The binder covers a patch of the Stress responsive A/B Barrel Domain from Bauldia where a helical stretch leads into a strand, with a loop from early in the chain alongside. The patch mixes exposed hydrophobic side chains with polar and charged ones. The binder is a nanobody, which reaches it through the loops CDR1, CDR2 and CDR3. All structures and outcomes here are computed, so every effect on binding is a prediction and not a measurement.

Target sequence: MHTHTVFFWLKDDVDESGSEAFWKGLDLLTREPHVRDRRIGKPAATSRDVVDSTYACAIVLRFDDLSDHDAYQVSDEHQAFLDACLGMISRVQVYDVAETD

Starting nanobody: QVQLVESGGGLVQAGDSLRLSCAASGRTSSKYSMGWFRQALGKEREFVAVIDGQDGRTYYTDSVKGRFTISRDNAKNTVYLQMNSLKPEDTAVYYCARLLVVPEDESEYENQVDYWGQGTQVTVSS

Co-folded model of the target and the binder:
Amino acid sequence: MHTHTVFFWLKDDVDESGSEAFWKGLDLLTREPHVRDRRIGKPAATSRDVVDSTYACAIVLRFDDLSDHDAYQVSDEHQAFLDACLGMISRVQVYDVAETD
Amino acid sequence: QVQLVESGGGLVQAGDSLRLSCAASGRTSSKYSMGWFRQALGKEREFVAVIDGQDGRTYYTDSVKGRFTISRDNAKNTVYLQMNSLKPEDTAVYYCARLLVVPEDESEYENQVDYWGQGTQVTVSS
């Protein structure tokens, strides 16, 4: 099991309609057929100093293995997301977790 | 996957010019940003130049402004670094990189790199 977690920061000039388009783009992206499980959200209302709440959106995607994750990365759905949404993003942070058991 | 291959490095004298090339192959897109980083012996890798894939704006570290120019040819999937008025301090391995986005803070540029080239050596003798 491979977990792919992405945090997105949006550019300052992205307005409400741009934000709505970005969320629609994430919804379409995360329905890519190799994605086994998806979670999409925004910063929780927590305030401890160790918590980074500066991002706008997060996705947590689970894949059966690394090869399914690699297939997702080169998929038409992934390219469509880049074409529609990449211009709204100011920063990305990615964590890839290989589950051990 | 994407492969980045640098060329054009070499040994030159101070004041000379060099042009580095970086050919991208595989699943490429002009929407991604491209950049050059460098690492001198015993030092950490540092940002040199970036060209934003969204608007074509260029950014340079202070020590190379006015001397280096980044450009790209999307038809050839190639990015260039024209290096003029070279100084011994420019001696380093130069890496081509693809960036997902160009953040506002240049200290975060390296964190946005998803593919690195193998590097090409530039040596500037006095």
């Amino acid at each position: 099991m491979h977990t792919h977690t992405v945090f997105f920061w949006l550019k300052d000039d992205v307005d409400e309609s741009g934000s709505e388009a970005f969320w629609k783009g994430l919804d379409l992206l995360t329905r890519e057929p190799h994605v086994r499980d998806r979670r999409i959200g925004k910063p929780a209302a927590t305030s401890r100093d160790v918590v980074d709440s500066t991002y706008a959106c997060a996705i947590v995607l689970r894949f059966d293995d690394l090869s399914d994750h690699d297939a997702y990365q080169v998929s038409d759905e992934h390219q469509a997301f880049l074409d529609a949404c990449l211009g709204m993003i100011s920063r990305v942070q990615v964590y890839d977790v290989a589950e051990t058991d | 996957q994407v492969q980045l291959v640098e060329s054009g490095g070499g040994l030159v004298q101070a004041g000379d010019s060099l042009r580095l090339s970086c050919a991208a192959s595989g699943r490429t897109s002009s929407k991604y940003s491209m950049g050059w980083f460098r690492q001198a012996l015993g030092k950490e890798r540092e940002f040199v130049a970036v060209i934003d894939g969204q608007d074509g704006r260029t950014y340079y570290t202070d020590s190379v402004k006015g001397r280096f120019t980044i450009s790209r040819d999307n038809a050839k999937n190639t990015v260039y670094l024209q290096m003029n008025s070279l100084k011994p301090e420019d001696t380093a391995v130069y890496y081509c990189a693809r960036l997902l986005v160009v953040p506002e803070d240049e200290s975060e540029y390296e964190n946005q790199v998803d593919y690195w080239g193998q590097g090409t050596q530039v040596t500037v003798s006095s």

Residues are numbered sequentially along each chain, not by an antibody scheme. Every change is in the nanobody, and each trial is compared with the best design so far.

## Trial 1

What happens when CDR1 takes K31S and S33G?

Predicted affinity is lower, and the starting design stays. K31 grazes the target's D83 and L86, while serine only brushes L86. Position 33 makes no lasting contact either way. Removing a positive charge near D83 or loosening the loop with glycine could be responsible, but the trial cannot separate the two.

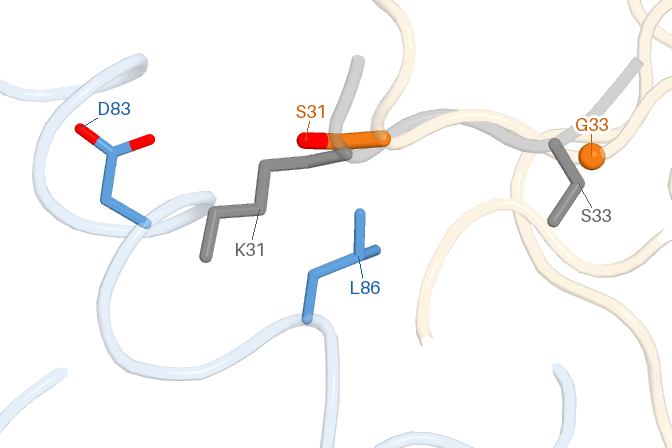
K31S and S33G near the target's D83 and L86, with old side chains gray, new ones orange and target residues blue. Only one of the repeated predictions is pictured each time, with dashes for its possible hydrogen bonds; a bond that most other predictions lack is treated as absent in the text.

## Trial 2

How do R27K, S29W and Y32S in CDR1 fare together with V101R in CDR3?

They bring a large predicted loss and are dropped. Beforehand, R27 hydrogen-bonds to the backbone of the target's V74 and S75 and rests on V74. S29 skims the target's Q79, Y32 lies against its L82, and V101 packs on its L86, I89 and R91. The variant cannot be placed reliably, so its contacts are unknown. Putting arginine beside hydrophobic residues and another arginine is one plausible cost among several.

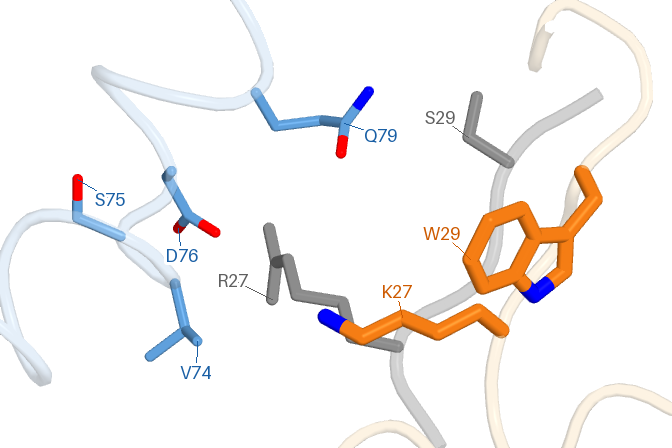
R27K and S29W overlaid on the earlier design's pose, near the target's V74, S75, D76 and Q79.

## Trial 3

What about R27K paired with P103W in CDR3?

Predicted affinity is much lower, so neither is kept. Lysine retains the charge of R27 but lacks the branched group with which arginine can bond to the target's backbone at V74 and S75. Tryptophan adds bulk where P103 only brushes the target's S90. With no dependable pose for the variant, either change could be at fault.

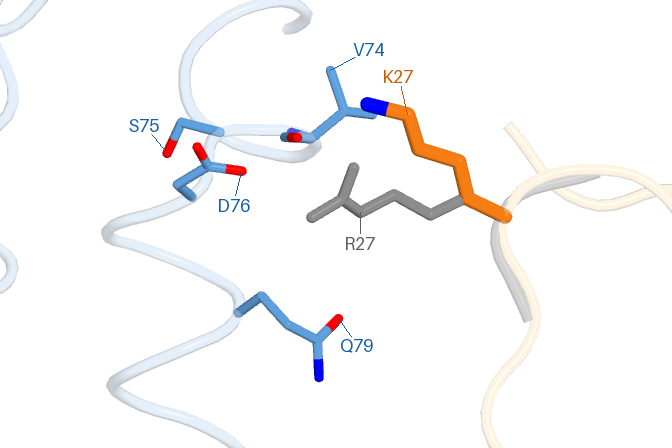
R27K overlaid on the earlier design's pose, beside the target's V74, S75, D76 and Q79.

## Trial 4

What follows from K31A in CDR1 and Q54F in CDR2?

The result is a predicted loss, and both are set aside. K31 has only glancing contact with the target's D83 and L86, while Q54 rests against its L86 and G87. Phenylalanine might seem suited to a leucine neighbor, but the variant's placement is too uncertain to show whether the ring fits.

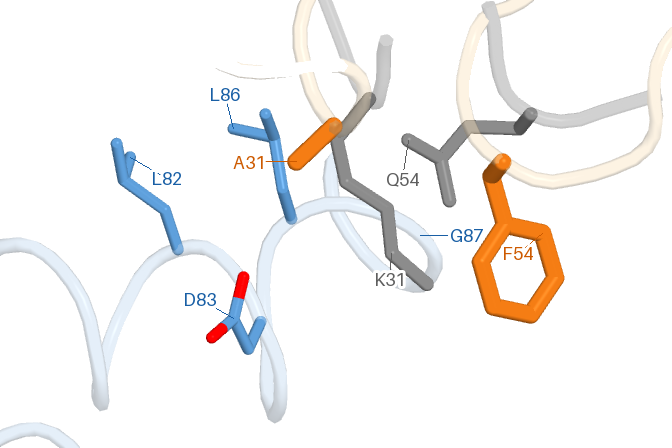
Q54F and K31A with the target's L82, D83, L86 and G87.

## Trial 5

How does the design respond to S29T in CDR1 and L100H in CDR3?

Predicted affinity is far lower, and the pair is discarded. S29 makes light contact with the target's Q79, and L100 packs against its V92. A polar histidine ring may be a poor partner for valine, though this variant has no trustworthy pose and the threonine could contribute too.

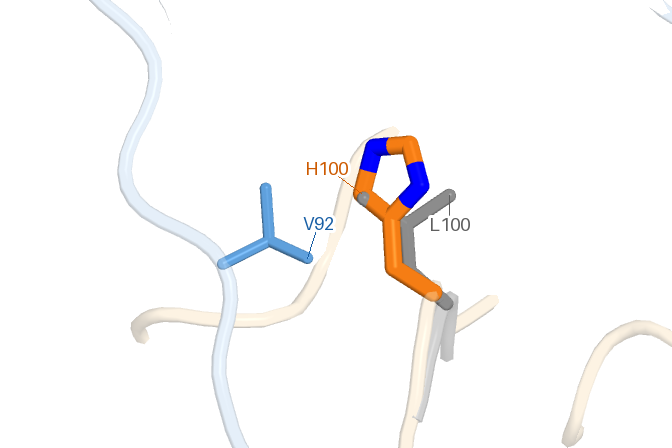
L100H beside the target's V92.

## Trial 6

What does P103Y do on its own?

It causes a large predicted loss, so proline stays. P103 hardly meets the target's S90, and the tyrosine variant settles into no clear binding position. So little direct contact cannot explain the loss. The ring may not fit, or CDR3 may lose a shape that proline supports.

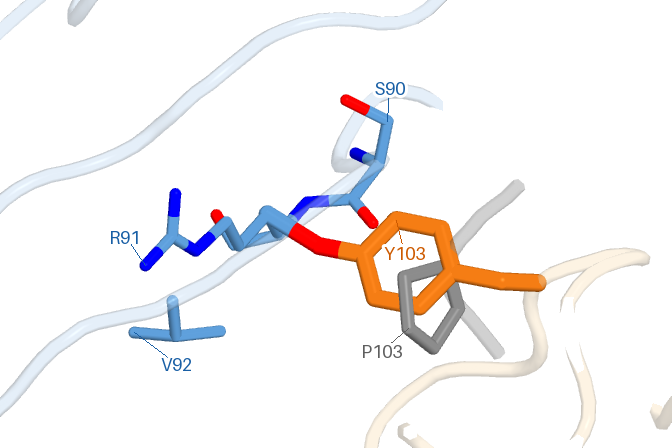
P103Y near the target's S90, R91 and V92.

## Trial 7

Does shortening an acidic CDR3 side chain with E104D matter?

Predicted affinity is about the same, and the change is not adopted. Both glutamate and aspartate sit close to the target's D12, negative charge facing negative charge. The shorter side chain presumably leaves that mismatch unresolved.

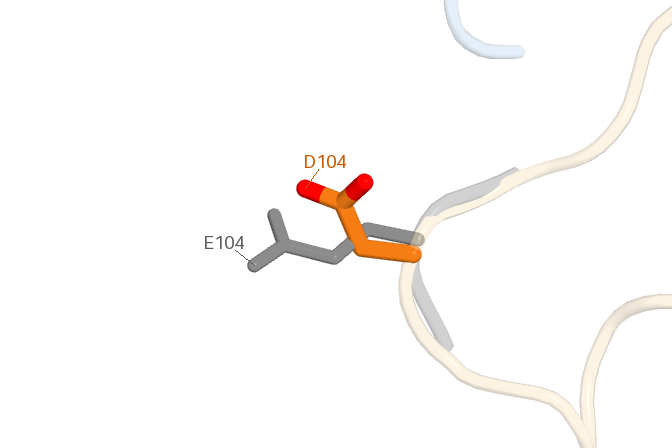
E104D, with no target residue close enough to be drawn.

## Trial 8

What comes of placing glycines in CDR2 and CDR3 with Q54G and P103G?

There is little predicted difference, so the starting design remains. Position 54 gives up its packing on the target's L86 and G87 and now just grazes G87. Position 103 still brushes the target's S90. Elsewhere, the nanobody's D52 gains a salt bridge to the target's K11 and its E108 packs on R91, while its R27 loses the bond to the V74 backbone. These shifts may cancel. In this pairing at least, proline at 103 is not essential.

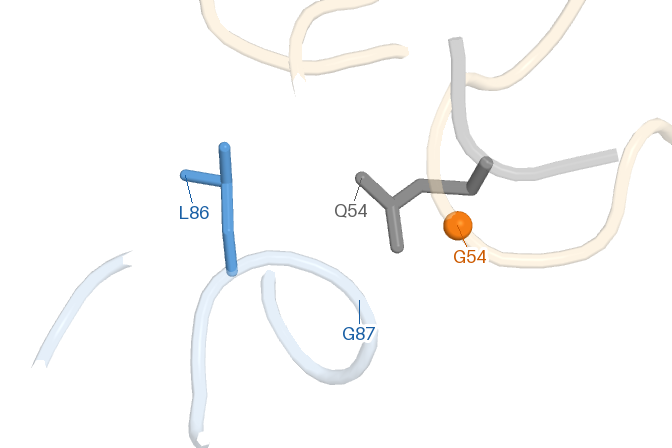
Q54G beside the target's L86 and G87.

## Trial 9

What happens when K31S is combined with N111Q in CDR3?

Predicted affinity is higher, and both changes are carried forward. N111 has no persistent contact, but glutamine, one carbon longer, hydrogen-bonds to the target's V92 backbone and to Q93. S31 lightly meets the target's Q79, L82, D83 and L86, where lysine grazes only the last two. The new bonds to the strand are the likelier source of the gain, although neither change is tested alone.

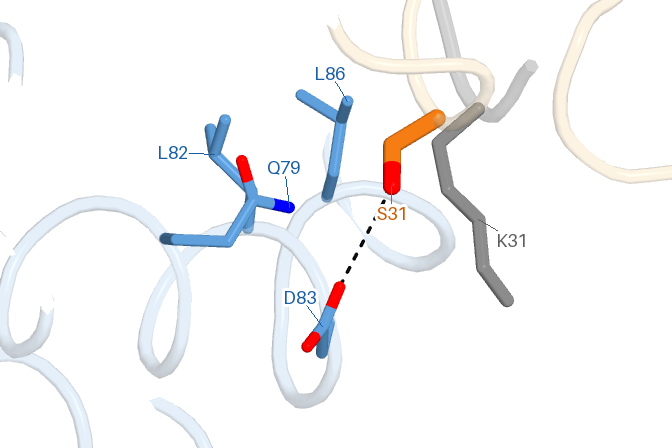
K31S with the target's Q79, L82, D83 and L86.

## Trial 10

What is the effect of L100I, which rearranges the same atoms?

It yields a predicted gain and joins the best design so far. Leucine and isoleucine both pack against the target's V92, so the contacts alone do not explain the difference. Isoleucine branches closer to the backbone, which may give a snugger hydrophobic fit or steady CDR3.

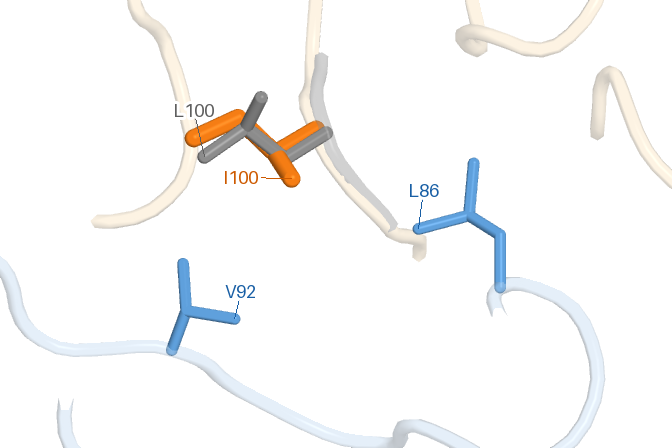
L100I near the target's L86 and V92.

## Trial 11

How does V102L, a slightly longer hydrophobic side chain in CDR3, fare?

Predicted affinity is much lower, and valine is retained. V102 skims the target's S90, whereas leucine skims its K11. The nanobody's Q111 loses its hydrogen bonds to the target's V92 and Q93, and its Q54 loses a bond to the G87 backbone. Leucine seems to shift the loop or the whole binder, so a residue with little contact of its own can still matter.

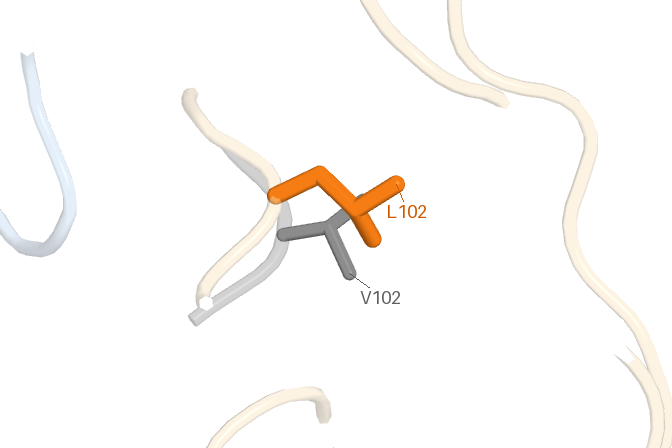
V102L, shown without target residues because none is close enough.

## Trial 12

What do R27T and S29R in CDR1 do alongside E104Y and E108Y in CDR3?

Together they give a predicted gain, and all four are kept. S29 by now hydrogen-bonds to the target's Q79. Arginine reaches further, bonding to both the side chain and backbone of Q79, lying against L82 and forming a salt bridge with D83. T27 gives up the packing that R27 has on the target's V74.

In CDR3, Y104 removes the negative charge beside the target's D12, packs on K11, D12 and S90, and hydrogen-bonds to the D12 backbone. Y108 lies against the target's R91, which glutamate only grazes. The new contacts apparently outweigh those lost, which also include the nanobody's S31 bond to Q79 and its Q54 contacts with L86 and the G87 backbone. No single change can be given the credit.

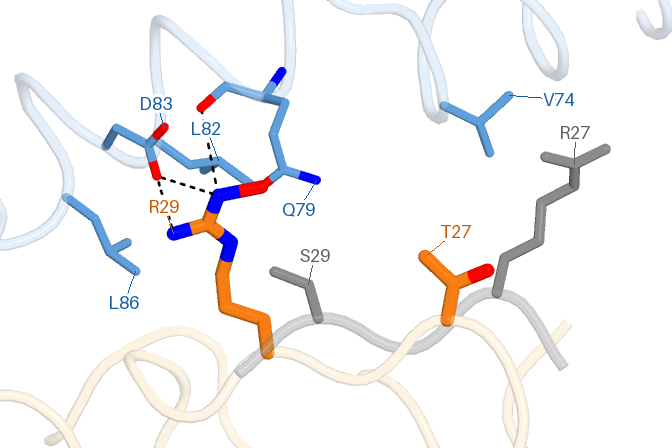
S29R and R27T with the target's V74, Q79, L82, D83 and L86.

## Trial 13

What happens when Y108F removes a hydroxyl group?

Predicted affinity is essentially unchanged, and tyrosine stays. Either ring packs against the target's R91, whose long chain and flat charged end suit an aromatic partner. The hydroxyl appears to add little here.

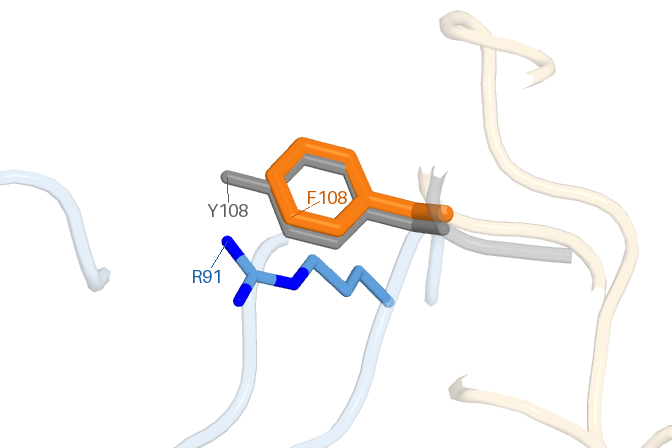
Y108F beside the target's R91.

## Trial 14

How do Y104R and Y108E, which put charges in place of rings, compare?

They produce a large predicted loss and are not kept. R104 forms a salt bridge with the target's D12 but gives up the tyrosine's backbone bond and its packing on K11, D12 and S90. E108 only brushes the target's R91. The nanobody's R29 trades packing on L82 for Q79, and its Q54 returns to L86. Opposite charges look attractive, but at this pair of positions they seem a poor substitute for broad ring contact.

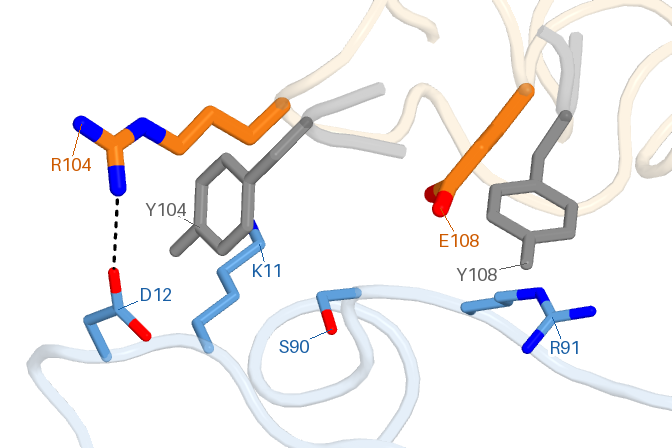
Y104R and Y108E with the target's K11, D12, S90 and R91.

## Trial 15

What results from trimming CDR3 with Y104F and Q112N?

Predicted affinity is far lower, and both are rejected. Y104 and Q112 each hydrogen-bond to the target's backbone, at D12 and V92 respectively, and Q112 also packs on R91. Phenylalanine has no hydroxyl to offer, and asparagine may fall short of the strand. The variant's pose is unresolved, so both explanations remain conjecture.

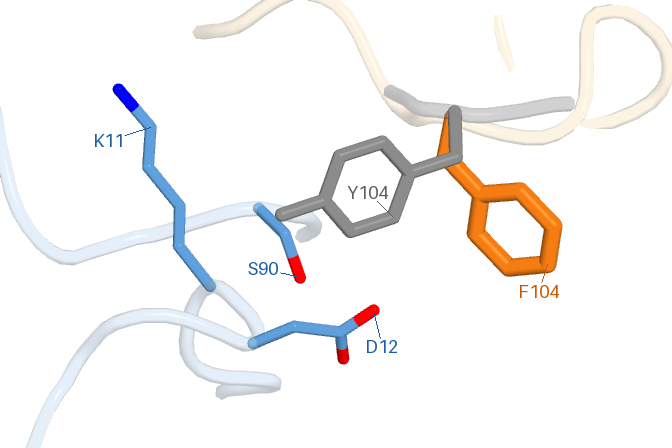
Y104F near the target's K11, D12 and S90.

## Trial 16

Where does the combination of R29S, V102I, Y104D and Q111S lead?

It leads to a predicted loss, leaving the best design so far in place. S29 keeps a hydrogen bond to the target's Q79 but reaches neither L82 nor D83. D104 replaces the ring's contacts with a like charge beside the target's D12. S111 loses the bonds to the target's V92 and Q93 and merely grazes R91. I102 brushes the target's S90 just as valine does. The nanobody's S31 regains its bond to Q79 and its Q54 packs on L86, apparently too little to compensate.

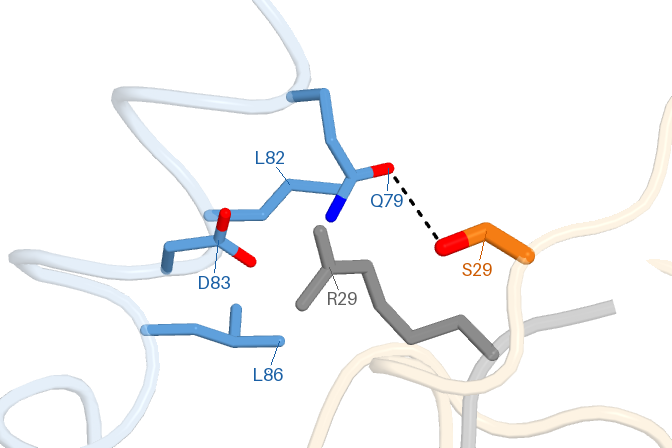
R29S with the target's Q79, L82, D83 and L86.

## Trial 17

What does V101P do in CDR3?

This single change makes predicted affinity much lower, so it is dropped. V101 nestles against the target's L86, I89, S90 and R91, where helix gives way to strand. The proline variant has no reliable modeled position. Its ring constrains the backbone and removes an amide hydrogen, which could distort the loop as well as spoil the packing.

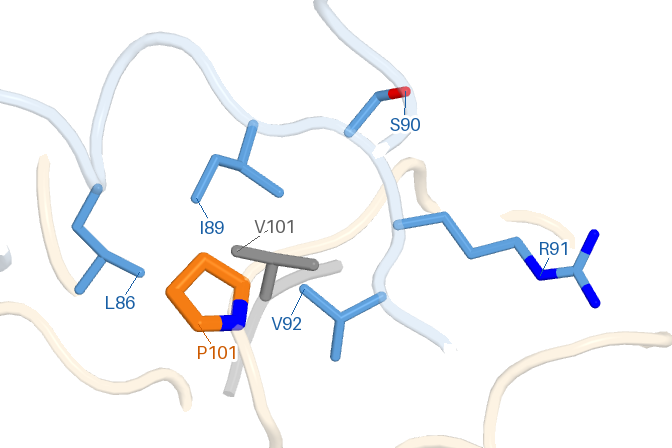
V101P overlaid on the earlier design's pose, among the target's L86, I89, S90, R91 and V92.

## Trial 18

How do R29Y and Q111H fare together?

The pair gives a predicted loss and is not adopted. Y29 packs on the target's Q79, L82 and L86 and hydrogen-bonds to D83, but lacks arginine's salt bridge and its bonds to Q79. H111 makes no lasting contact, forfeiting the bonds to the target's V92 and Q93. The added packing, including the nanobody's Q54 on L86, seems not to repay the lost polar contacts.

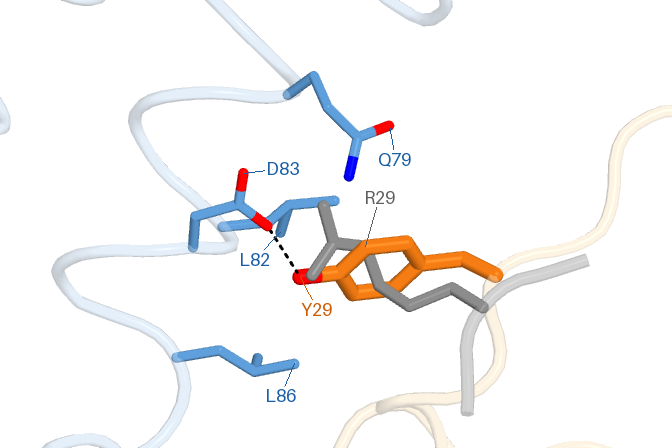
R29Y with the target's Q79, L82, D83 and L86.

## The resulting design

The best design overall comes from trial 12 and carries R27T, S29R, K31S, L100I, E104Y, E108Y and N111Q. Its predicted affinity is much higher than that of the starting nanobody, and its interface is modeled with confidence.

Final nanobody: QVQLVESGGGLVQAGDSLRLSCAASGTTRSSYSMGWFRQALGKEREFVAVIDGQDGRTYYTDSVKGRFTISRDNAKNTVYLQMNSLKPEDTAVYYCARLIVVPYDESYYEQQVDYWGQGTQVTVSS

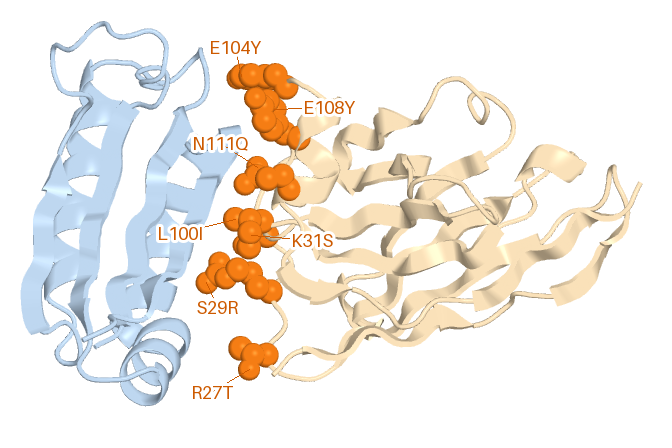
The whole final complex, with the target pale blue, the binder pale orange and side chains that differ from the start as orange spheres.

## What this target wants

Along the target's strand, the predictions favor compact, branched hydrophobic residues in the binder: I100 against V92, and V101 against L86, I89, S90 and R91. Next to them, the binder's Q111 and Q112 have the reach to hydrogen-bond to the V92 backbone, with Q111 also engaging Q93. An aromatic ring at binder position 108 covers the target's R91, and tyrosine and phenylalanine serve about equally.

At the target's K11 and D12, the predictions favor tyrosine at binder position 104, which combines packing with a backbone hydrogen bond. On the helix they favor a long, positive side chain, the binder's R29, spanning Q79, L82 and D83. The binder's Y32 and Q54 complete the interface on L86 and G87. The preferences at 29, 104, 111 and 112 come from combined changes and are less certain.

The clearest things to avoid are proline at binder position 101, leucine at 102 and tyrosine at 103, each a large predicted loss by itself. The predictions also discourage an acidic side chain facing the target's D12, exchanging both CDR3 tyrosines for charges, and shortening the glutamines that reach the strand.